Side-chain preferences of a minibinder against a Bathyarchaeota UPF0033 domain protein

A binder for this site has to cover nonpolar side chains, spread over helices and loops, while accommodating the charged and amide groups among them. Burying hydrocarbon is generally favorable, but a polar group that loses its water needs a new partner. The target is a UPF0033 domain-containing protein from unclassified Candidatus Bathyarchaeota, and the starting design is a helical minibinder of 65 residues. All structures and binding effects described here are computed estimates that only experiment could confirm.

Target sequence: MGDTQSKENVLDVRGTICPYPQLKTKVVLDKLGPGENLKILLDDRESANNIRIVIDQLGDTILETTDEDEEITMLIQKSKRDFKSSLKMKLSE

Starting binder sequence: PSADELEDMLLFAKLVLRENIRQRLRSESRREIRRWVRTFRRTWIEVMGSDGAEEVMREADRLIN

In silico complex, binder last:
């Protein structure tokens, strides 16, 4: 008790199409520190799958996904390692 | 955005393009894929500026060829 919780950030990309949700997700995650959470609001399973692919490539963690008939929520936790370094390694191949 | 932020976003954009074009080549023509890429020109500019967006468009053309 007394632990100051991390701010929870919410990104609403409902009504948008690829690659907008992916780009906005990256922009917001770049502003977060390691261990901080991002909640993403999506309105179709295709968008959710695309975000899942991005999160896997970024090296962050999906803590939870809910899917209630056209209303999808994904909870993402920022990795403790530098996102930029990870991406550079993947592209330098 | 700073030079570091632009470079980081450009690397990410290239990754996103590679995955999407690869997937789309399974079921779409080059013409359809080029149209999809052009539809997001405004988004690329908004996120990384005109110079970055131009680089993204060049990378897309290379991947589609």
């Amino acid at each position: 008790m007394g632990d100051t919780q991390s701010k929870e950030n919410v990104l609403d990309v409902r009504g948008t199409i690829c690659p907008y949700p992916q780009l906005k997700t990256k922009v917001v995650l770049d502003k977060l520190g390691p261990g901080e959470n991002l909640k993403i609001l999506l309105d179709d399973r295709e968008s959710a799958n695309n975000i899942r692919i991005v999160i896997d490539q970024l090296g962050d963690t999906i803590l939870e996904t809910t899917d209630e008939d056209e209303e999808i929520t994904m909870l993402i936790q920022k990795s403790k390692r530098d996102f930029k370094s990870s991406l550079k390694m993947k592209l330098s191949e | 955005p700073s030079a570091d932020e632009l470079e980081d976003m450009l690397l990410f954009a290239k990754l996103v393009l590679r995955e999407n074009i690869r997937q789309r080549l399974r079921s779409e023509s080059r013409r359809e894929i080029r149209r999809w890429v052009r539809t997001f020109r405004r988004t690329w500019i908004e996120v990384m500026g005109s110079d970055g967006a131009e680089e993204v468009m060049r990378e897309a053309d290379r991947l589609i060829n």

In the starting model, binder helix 1 lies across target Gln22, Leu23, Lys26 and Val27 and reaches Val54, Gln57, Leu58 and the target's C-terminal segment. Binder helix 2 covers the target loop of Ile17, Cys18 and Pro19, along with Leu23. Each trial mutates the best design so far, called the reference, and is compared with it.

Trial 1 makes R18H in binder helix 1, where the arginine only grazes target Leu91. If this mutation is introduced, binding is predicted to stay about the same. The histidine makes no lasting target contact, and there is apparently little to lose here. The starting design remains the reference.

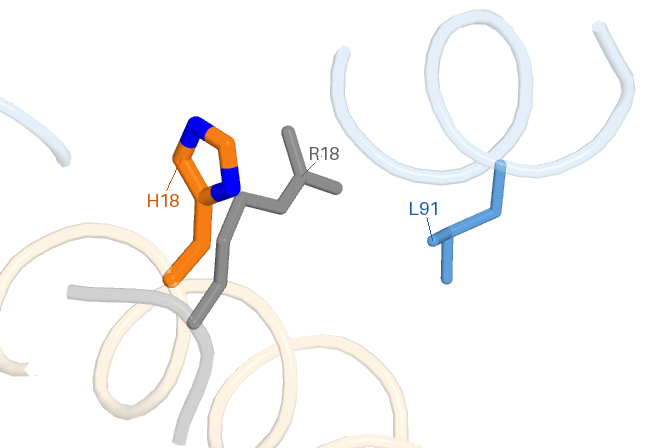
R18H beside target Leu91, with the old side chain in gray, the new one in orange and target residues in blue. The close-ups each come from a single predicted structure, whose polar contacts are dashed; the discussion ignores those that don't recur across predictions.

Trial 2 combines L11M/F12S/R18T in helix 1. Binder Leu11 rests on target Lys88 and Leu91, binder Phe12 sits among target Gln22, Leu23, Lys26, Val54, Leu58 and Leu87, and binder Arg18 is peripheral. The target is expected to find this variant a looser partner. No reliable bound arrangement emerges, and the variant is dropped. Exchanging a well-enclosed ring for a small hydroxyl is a plausible cause, but the three effects cannot be separated.

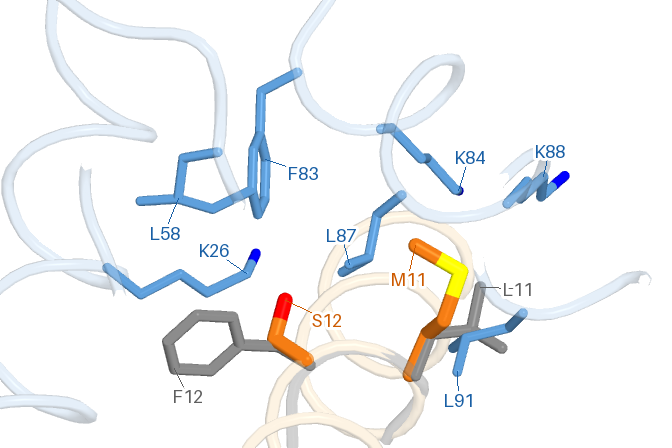
F12S and L11M laid onto the reference pose, with target Lys26, Leu58, Phe83, Lys84, Leu87, Lys88 and Leu91.

Trial 3 makes L11Q, placing an amide where the binder leucine meets target Lys88 and Leu91. For predicted binding, the mutation is inconsequential. Glutamine keeps no steady hold on the target, which suggests that the leucine's contacts contribute little. The reference is unchanged.

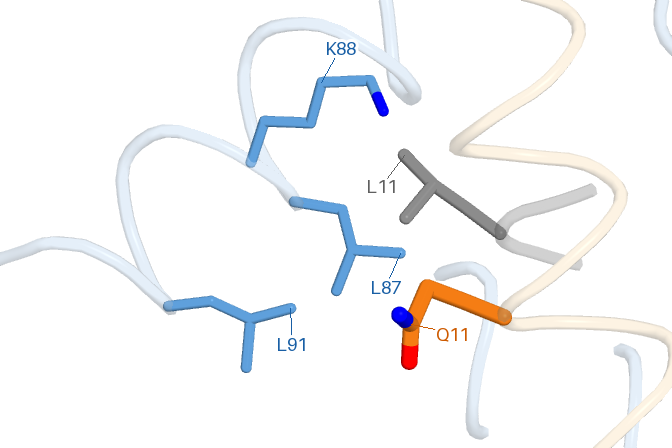
L11Q with target Leu87, Lys88 and Leu91.

Trial 4 makes V16A/N20D/F40Y. Binder Val16 touches target Gln22, binder Asn20 brushes target Cys18 and Gln22, and Phe40 in binder helix 2 covers target Ile17, Cys18 and Pro19. For this variant, computed affinity falls relative to the reference, and it is not kept. Its placement is too uncertain for contacts to explain the loss. Reduced packing, a new charge and a hydroxyl near a nonpolar loop are all possible costs.

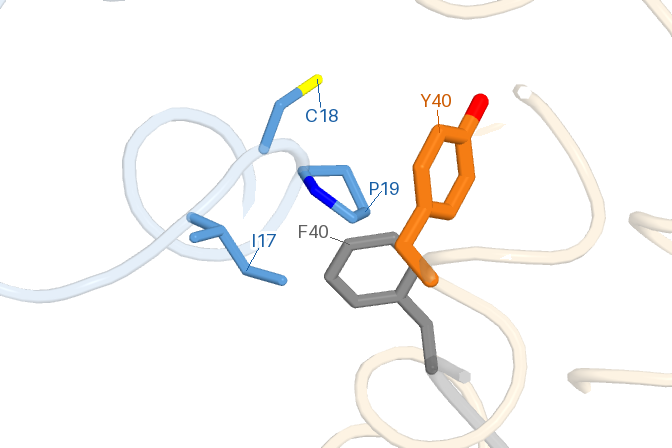
F40Y with target Ile17, Cys18 and Pro19.

Trial 5 reverses a charge in helix 1 with D8K. The binder aspartate forms a salt bridge with target Lys26, touches target Lys84 and lies near the like charge of target Asp30. After D8K, the binder is predicted to bind more loosely, so the aspartate stays. The variant has no dependable pose, but losing the salt bridge and approaching the target lysines with a positive charge probably outweighs any attraction to Asp30.

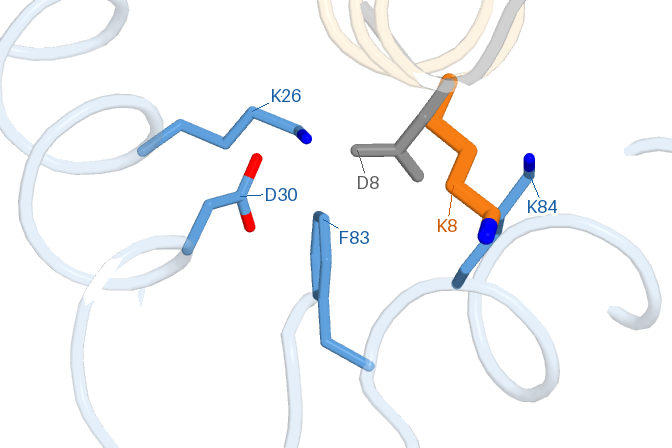
D8K laid onto the reference pose, with target Lys26, Asp30, Phe83 and Lys84.

Trial 6 makes N20I, replacing the helix 1 amide that skims target Cys18 and Gln22. When the mutation is modeled, the stability of the complex is essentially unaffected. Isoleucine does settle against target Cys18, but this small nonpolar contact seems to add little. The reference keeps its asparagine.

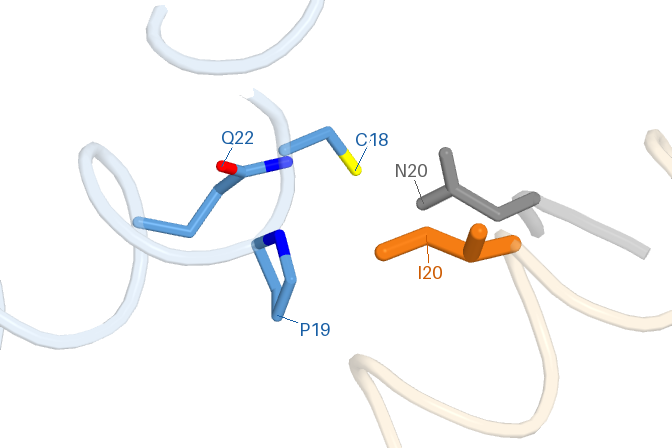
N20I with target Cys18, Pro19 and Gln22.

Trial 7 makes L15F in helix 1, where the binder leucine leans on target Gln57. If this mutation is introduced, binding is predicted to improve. The phenylalanine retains that contact and also reaches target Ile53, Val54 and Leu91, while binder Gln23 gains a hydrogen bond to target Asn50. The larger ring probably buries nonpolar surface that leucine leaves uncovered. L15F becomes part of the reference.

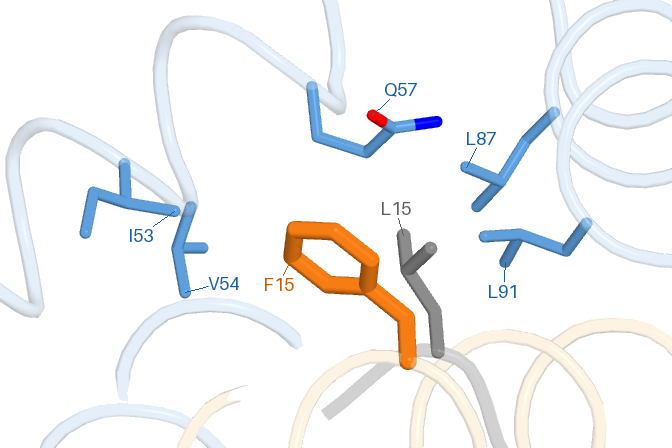
L15F with target Ile53, Val54, Gln57, Leu87 and Leu91.

Trial 8 combines L11H/F12Y/F40L. Binder Leu11 contacts target Lys88 and Leu91, binder Phe12 fills the hollow lined by target Gln22, Leu23, Lys26, Val54 and Leu58, and binder Phe40 covers the target's Ile17 to Pro19 loop. The target is expected to find this variant a far looser partner, and it is discarded. No trustworthy pose is available to explain why. Altering three nonpolar contacts together may be more than the interface can absorb, and no single mutation can be blamed.

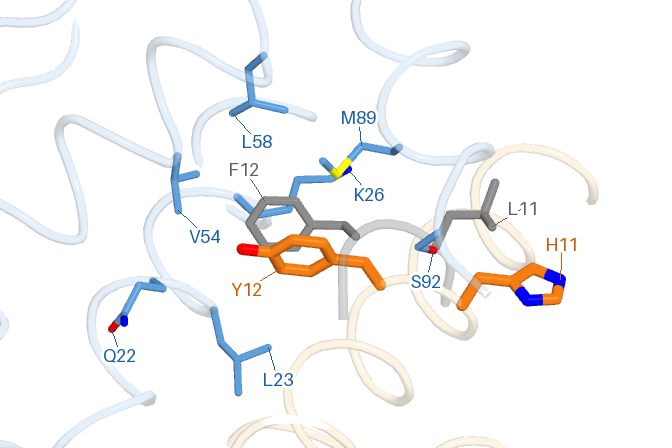
F12Y and L11H with target Gln22, Leu23, Lys26, Val54, Leu58, Met89 and Ser92.

Trial 9 makes D8W/F12I/V16S along one face of helix 1. Binder Asp8 pairs with target Lys26, binder Phe12 occupies the neighboring hollow, and binder Val16 touches target Gln22. For predicted binding, the combination is very harmful, and the reference stands. The binder can no longer be placed with confidence. Removing a salt bridge, an aromatic ring and a small nonpolar contact together may account for this, although their shares are unknown.

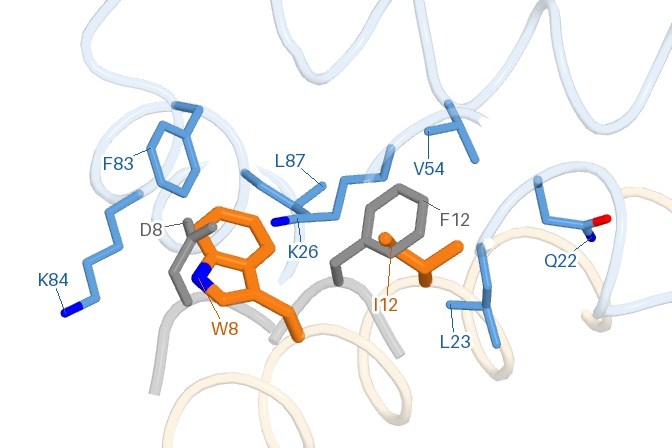
F12I and D8W with target Gln22, Leu23, Lys26, Val54, Phe83, Lys84 and Leu87.

Trial 10 makes F12L alone, replacing the ring that contacts target Gln22, Leu23, Lys26, Val54 and Leu58. Computed affinity falls relative to the reference. Leucine reaches only target Lys26 and Val54, and the binder shifts. Binder Glu7, Met9 and Val16 lose contacts with target Lys88, Lys26 and Gln22, respectively. New polar links, from binder Asn20 to target Asn50 and from binder Arg24 and Trp36 to target Glu46, do not compensate. The hollow appears to need the size and shape of an aromatic ring, and the phenylalanine is retained.

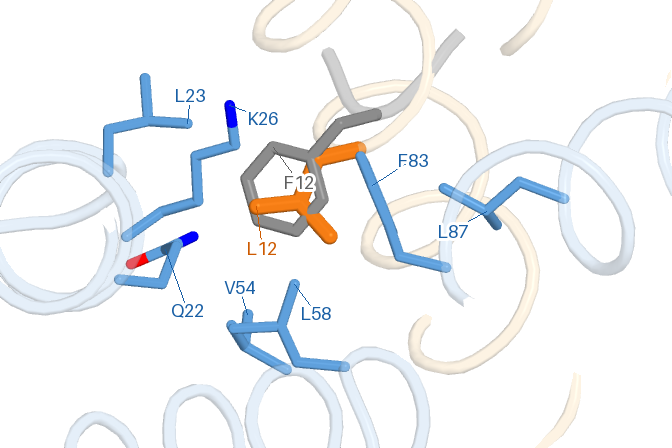
F12L with target Gln22, Leu23, Lys26, Val54, Leu58, Phe83 and Leu87.

Trial 11 makes A13V in helix 1, where the alanine is in marginal contact with target Leu23. After A13V, the binder is predicted to bind much as before. Valine touches Leu23 just as lightly, so its extra methyl groups probably bury little target surface. It is not carried forward.

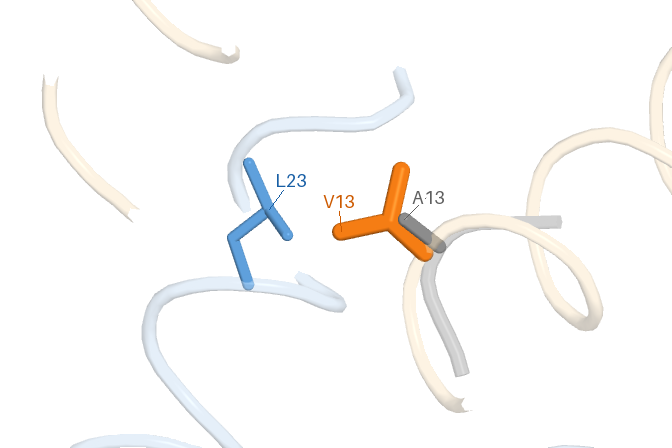
A13V with target Leu23.

Trial 12 combines N20E/M57I/R62E. In the current reference, binder Asn20 rests on target Cys18, while Met57 and Arg62 in binder helix 3 have no persistent target contact. When these mutations are modeled, the complex is stabilized, and all three enter the reference. Binder Glu20 stays on Cys18 but approaches the like charge of target Glu46, and the helix 3 positions remain out of contact. Binder Val16 gains target Pro19, whereas binder Glu7 and Gln23 lose their polar links to target Lys88 and Asn50. These contacts do not clearly explain the gain, which belongs to the set as a whole.

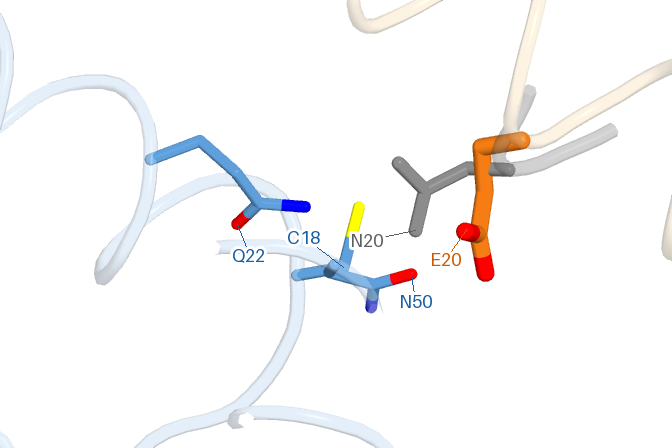
N20E with target Cys18, Gln22 and Asn50.

Trial 13 makes R41I in helix 2, at an arginine with no lasting target contact. If this mutation is introduced, binding is predicted to improve. Isoleucine also stays off the target, but binder Thr43 now meets target Pro19 and Leu23, and binder Val47 meets target Tyr20. Meanwhile, binder Val16 leaves target Pro19 and Gln22, and binder Phe40 leaves target Ile17. The benefit is presumably indirect, perhaps through how helix 2 is seated. R41I is carried forward.

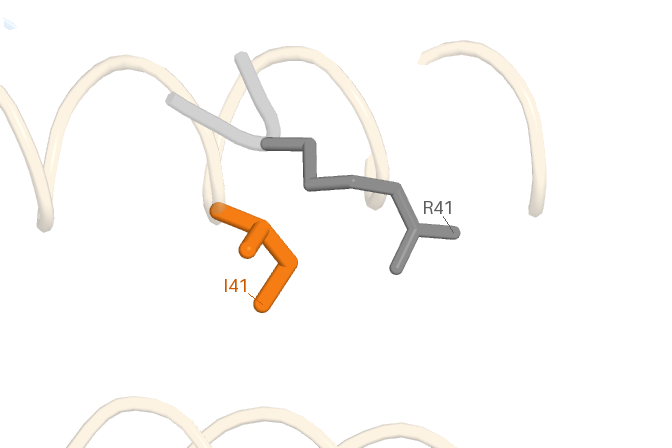
R41I, with no target residue near enough to be drawn.

Trial 14 makes W36F in helix 2, where the tryptophan lies against target Cys18. The target is expected to find this variant a tighter partner. Phenylalanine touches the same residue, so the contacts offer no explanation, although a smaller ring may fit more easily beside the loop. This variant becomes the reference.

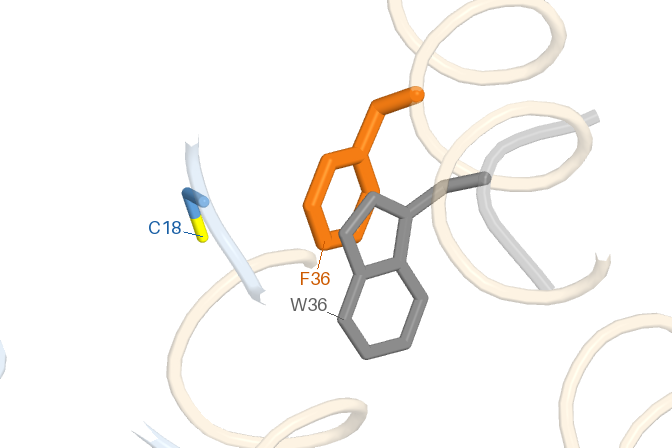
W36F with target Cys18.

Trial 15 makes F40L alone, at a binder ring that now rests on target Pro19. For predicted binding, the mutation makes little difference, and it is not adopted. Leucine contacts target Pro19 and Leu23. Binder Asp8 and Leu11 gain target Phe83 and Leu87, respectively, and binder Glu19 forms a salt bridge with target Lys90. In exchange, binder Leu11, Glu20 and Thr43 lose target Leu91, Cys18 and Pro19, respectively. In this background, an aliphatic side chain seems to cover the proline adequately.

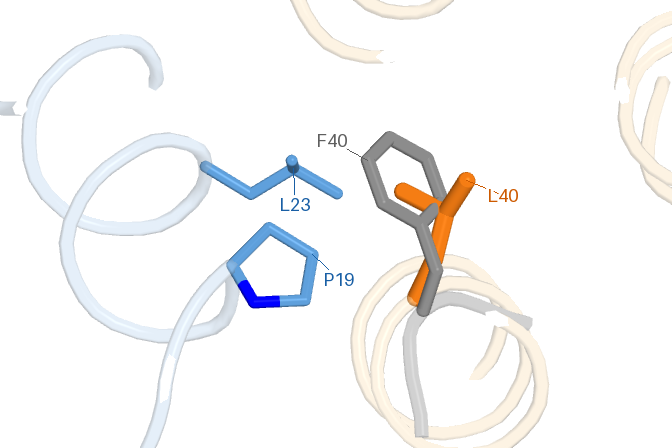
F40L with target Pro19 and Leu23, the earlier binder laid onto the new pose.

Trial 16 makes E19M in helix 1, where the glutamate has no regular partner on the target. Computed affinity stays about level with the reference, which is retained. Methionine reaches target Ile53, binder Asp8 and Phe40 gain target Lys84 and Leu23, respectively, and binder Arg18 hydrogen bonds to the backbone of target Leu91. These additions may be too exposed or mobile to matter.

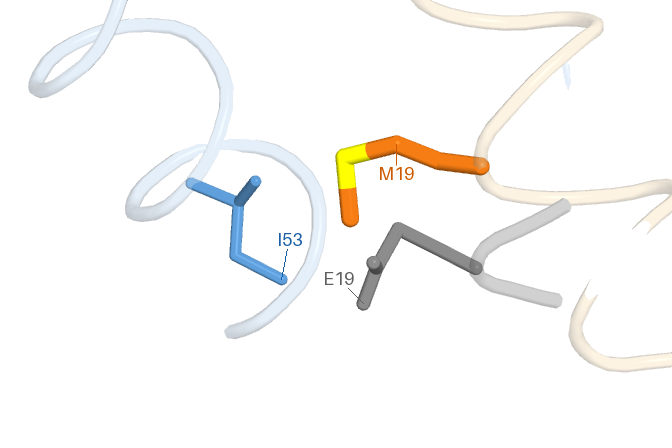
E19M with target Ile53.

Trial 17 makes F12Y alone, adding a hydroxyl to the ring held among target Gln22, Leu23, Lys26, Val54 and Leu58. After F12Y, the binder is predicted to bind about as before, and the phenylalanine stays. Tyrosine preserves those contacts and hydrogen bonds to the backbone of target Gln22, while binder Glu20 also gains a hydrogen bond to that residue. The new bonding may only repay the cost of taking the hydroxyl out of water. Since F12Y and F40L are each tolerated here, the large predicted loss in trial 8 may reflect L11H, the combination or the earlier background.

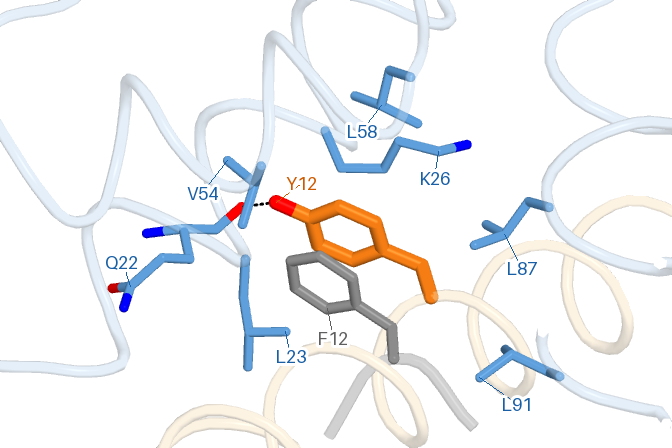
F12Y with target Gln22, Leu23, Lys26, Val54, Leu58, Leu87 and Leu91.

The best design overall is that of trial 14, carrying L15F/N20E/W36F/R41I/M57I/R62E. It is predicted to bind far better than the starting design, and its interface is modeled with confidence.

Final binder sequence: PSADELEDMLLFAKFVLREEIRQRLRSESRREIRRFVRTFIRTWIEVMGSDGAEEVIREADELIN

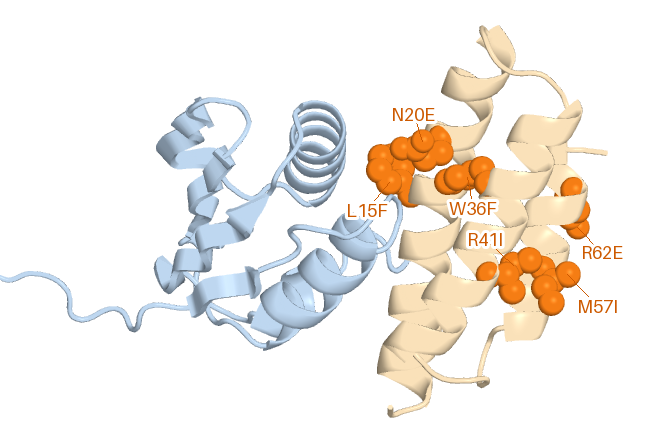
The whole final complex, with the target in pale blue, the binder in pale orange and side chains that differ from the start as orange spheres.

The predictions favor a binder whose helix 1 presents two aromatic rings. Position 12 takes phenylalanine or tyrosine in the hollow formed by target Gln22, Leu23, Lys26, Val54 and Leu58, and position 15 takes phenylalanine against target Ile53, Val54 and Gln57. Beside them, binder Asp8 supplies a negative charge for target Lys26, and binder Met9 covers target Lys26 and Val27. On binder helix 2, phenylalanine is preferred to tryptophan at position 36 against target Cys18, and either phenylalanine or leucine serves at position 40 over target Pro19. Binder Thr43 and Val47 extend this surface to target Tyr20.

The predictions also favor isoleucine at binder position 41, which appears to act indirectly, and N20E/M57I/R62E as a group. The single mutations tried at binder positions 11, 13, 18, 19 and 20 make little computed difference, even where they add contacts. The changes to avoid are lysine at position 8, a smaller nonaromatic side chain at position 12 and, on the evidence of these trials, replacing several interface packing residues at once.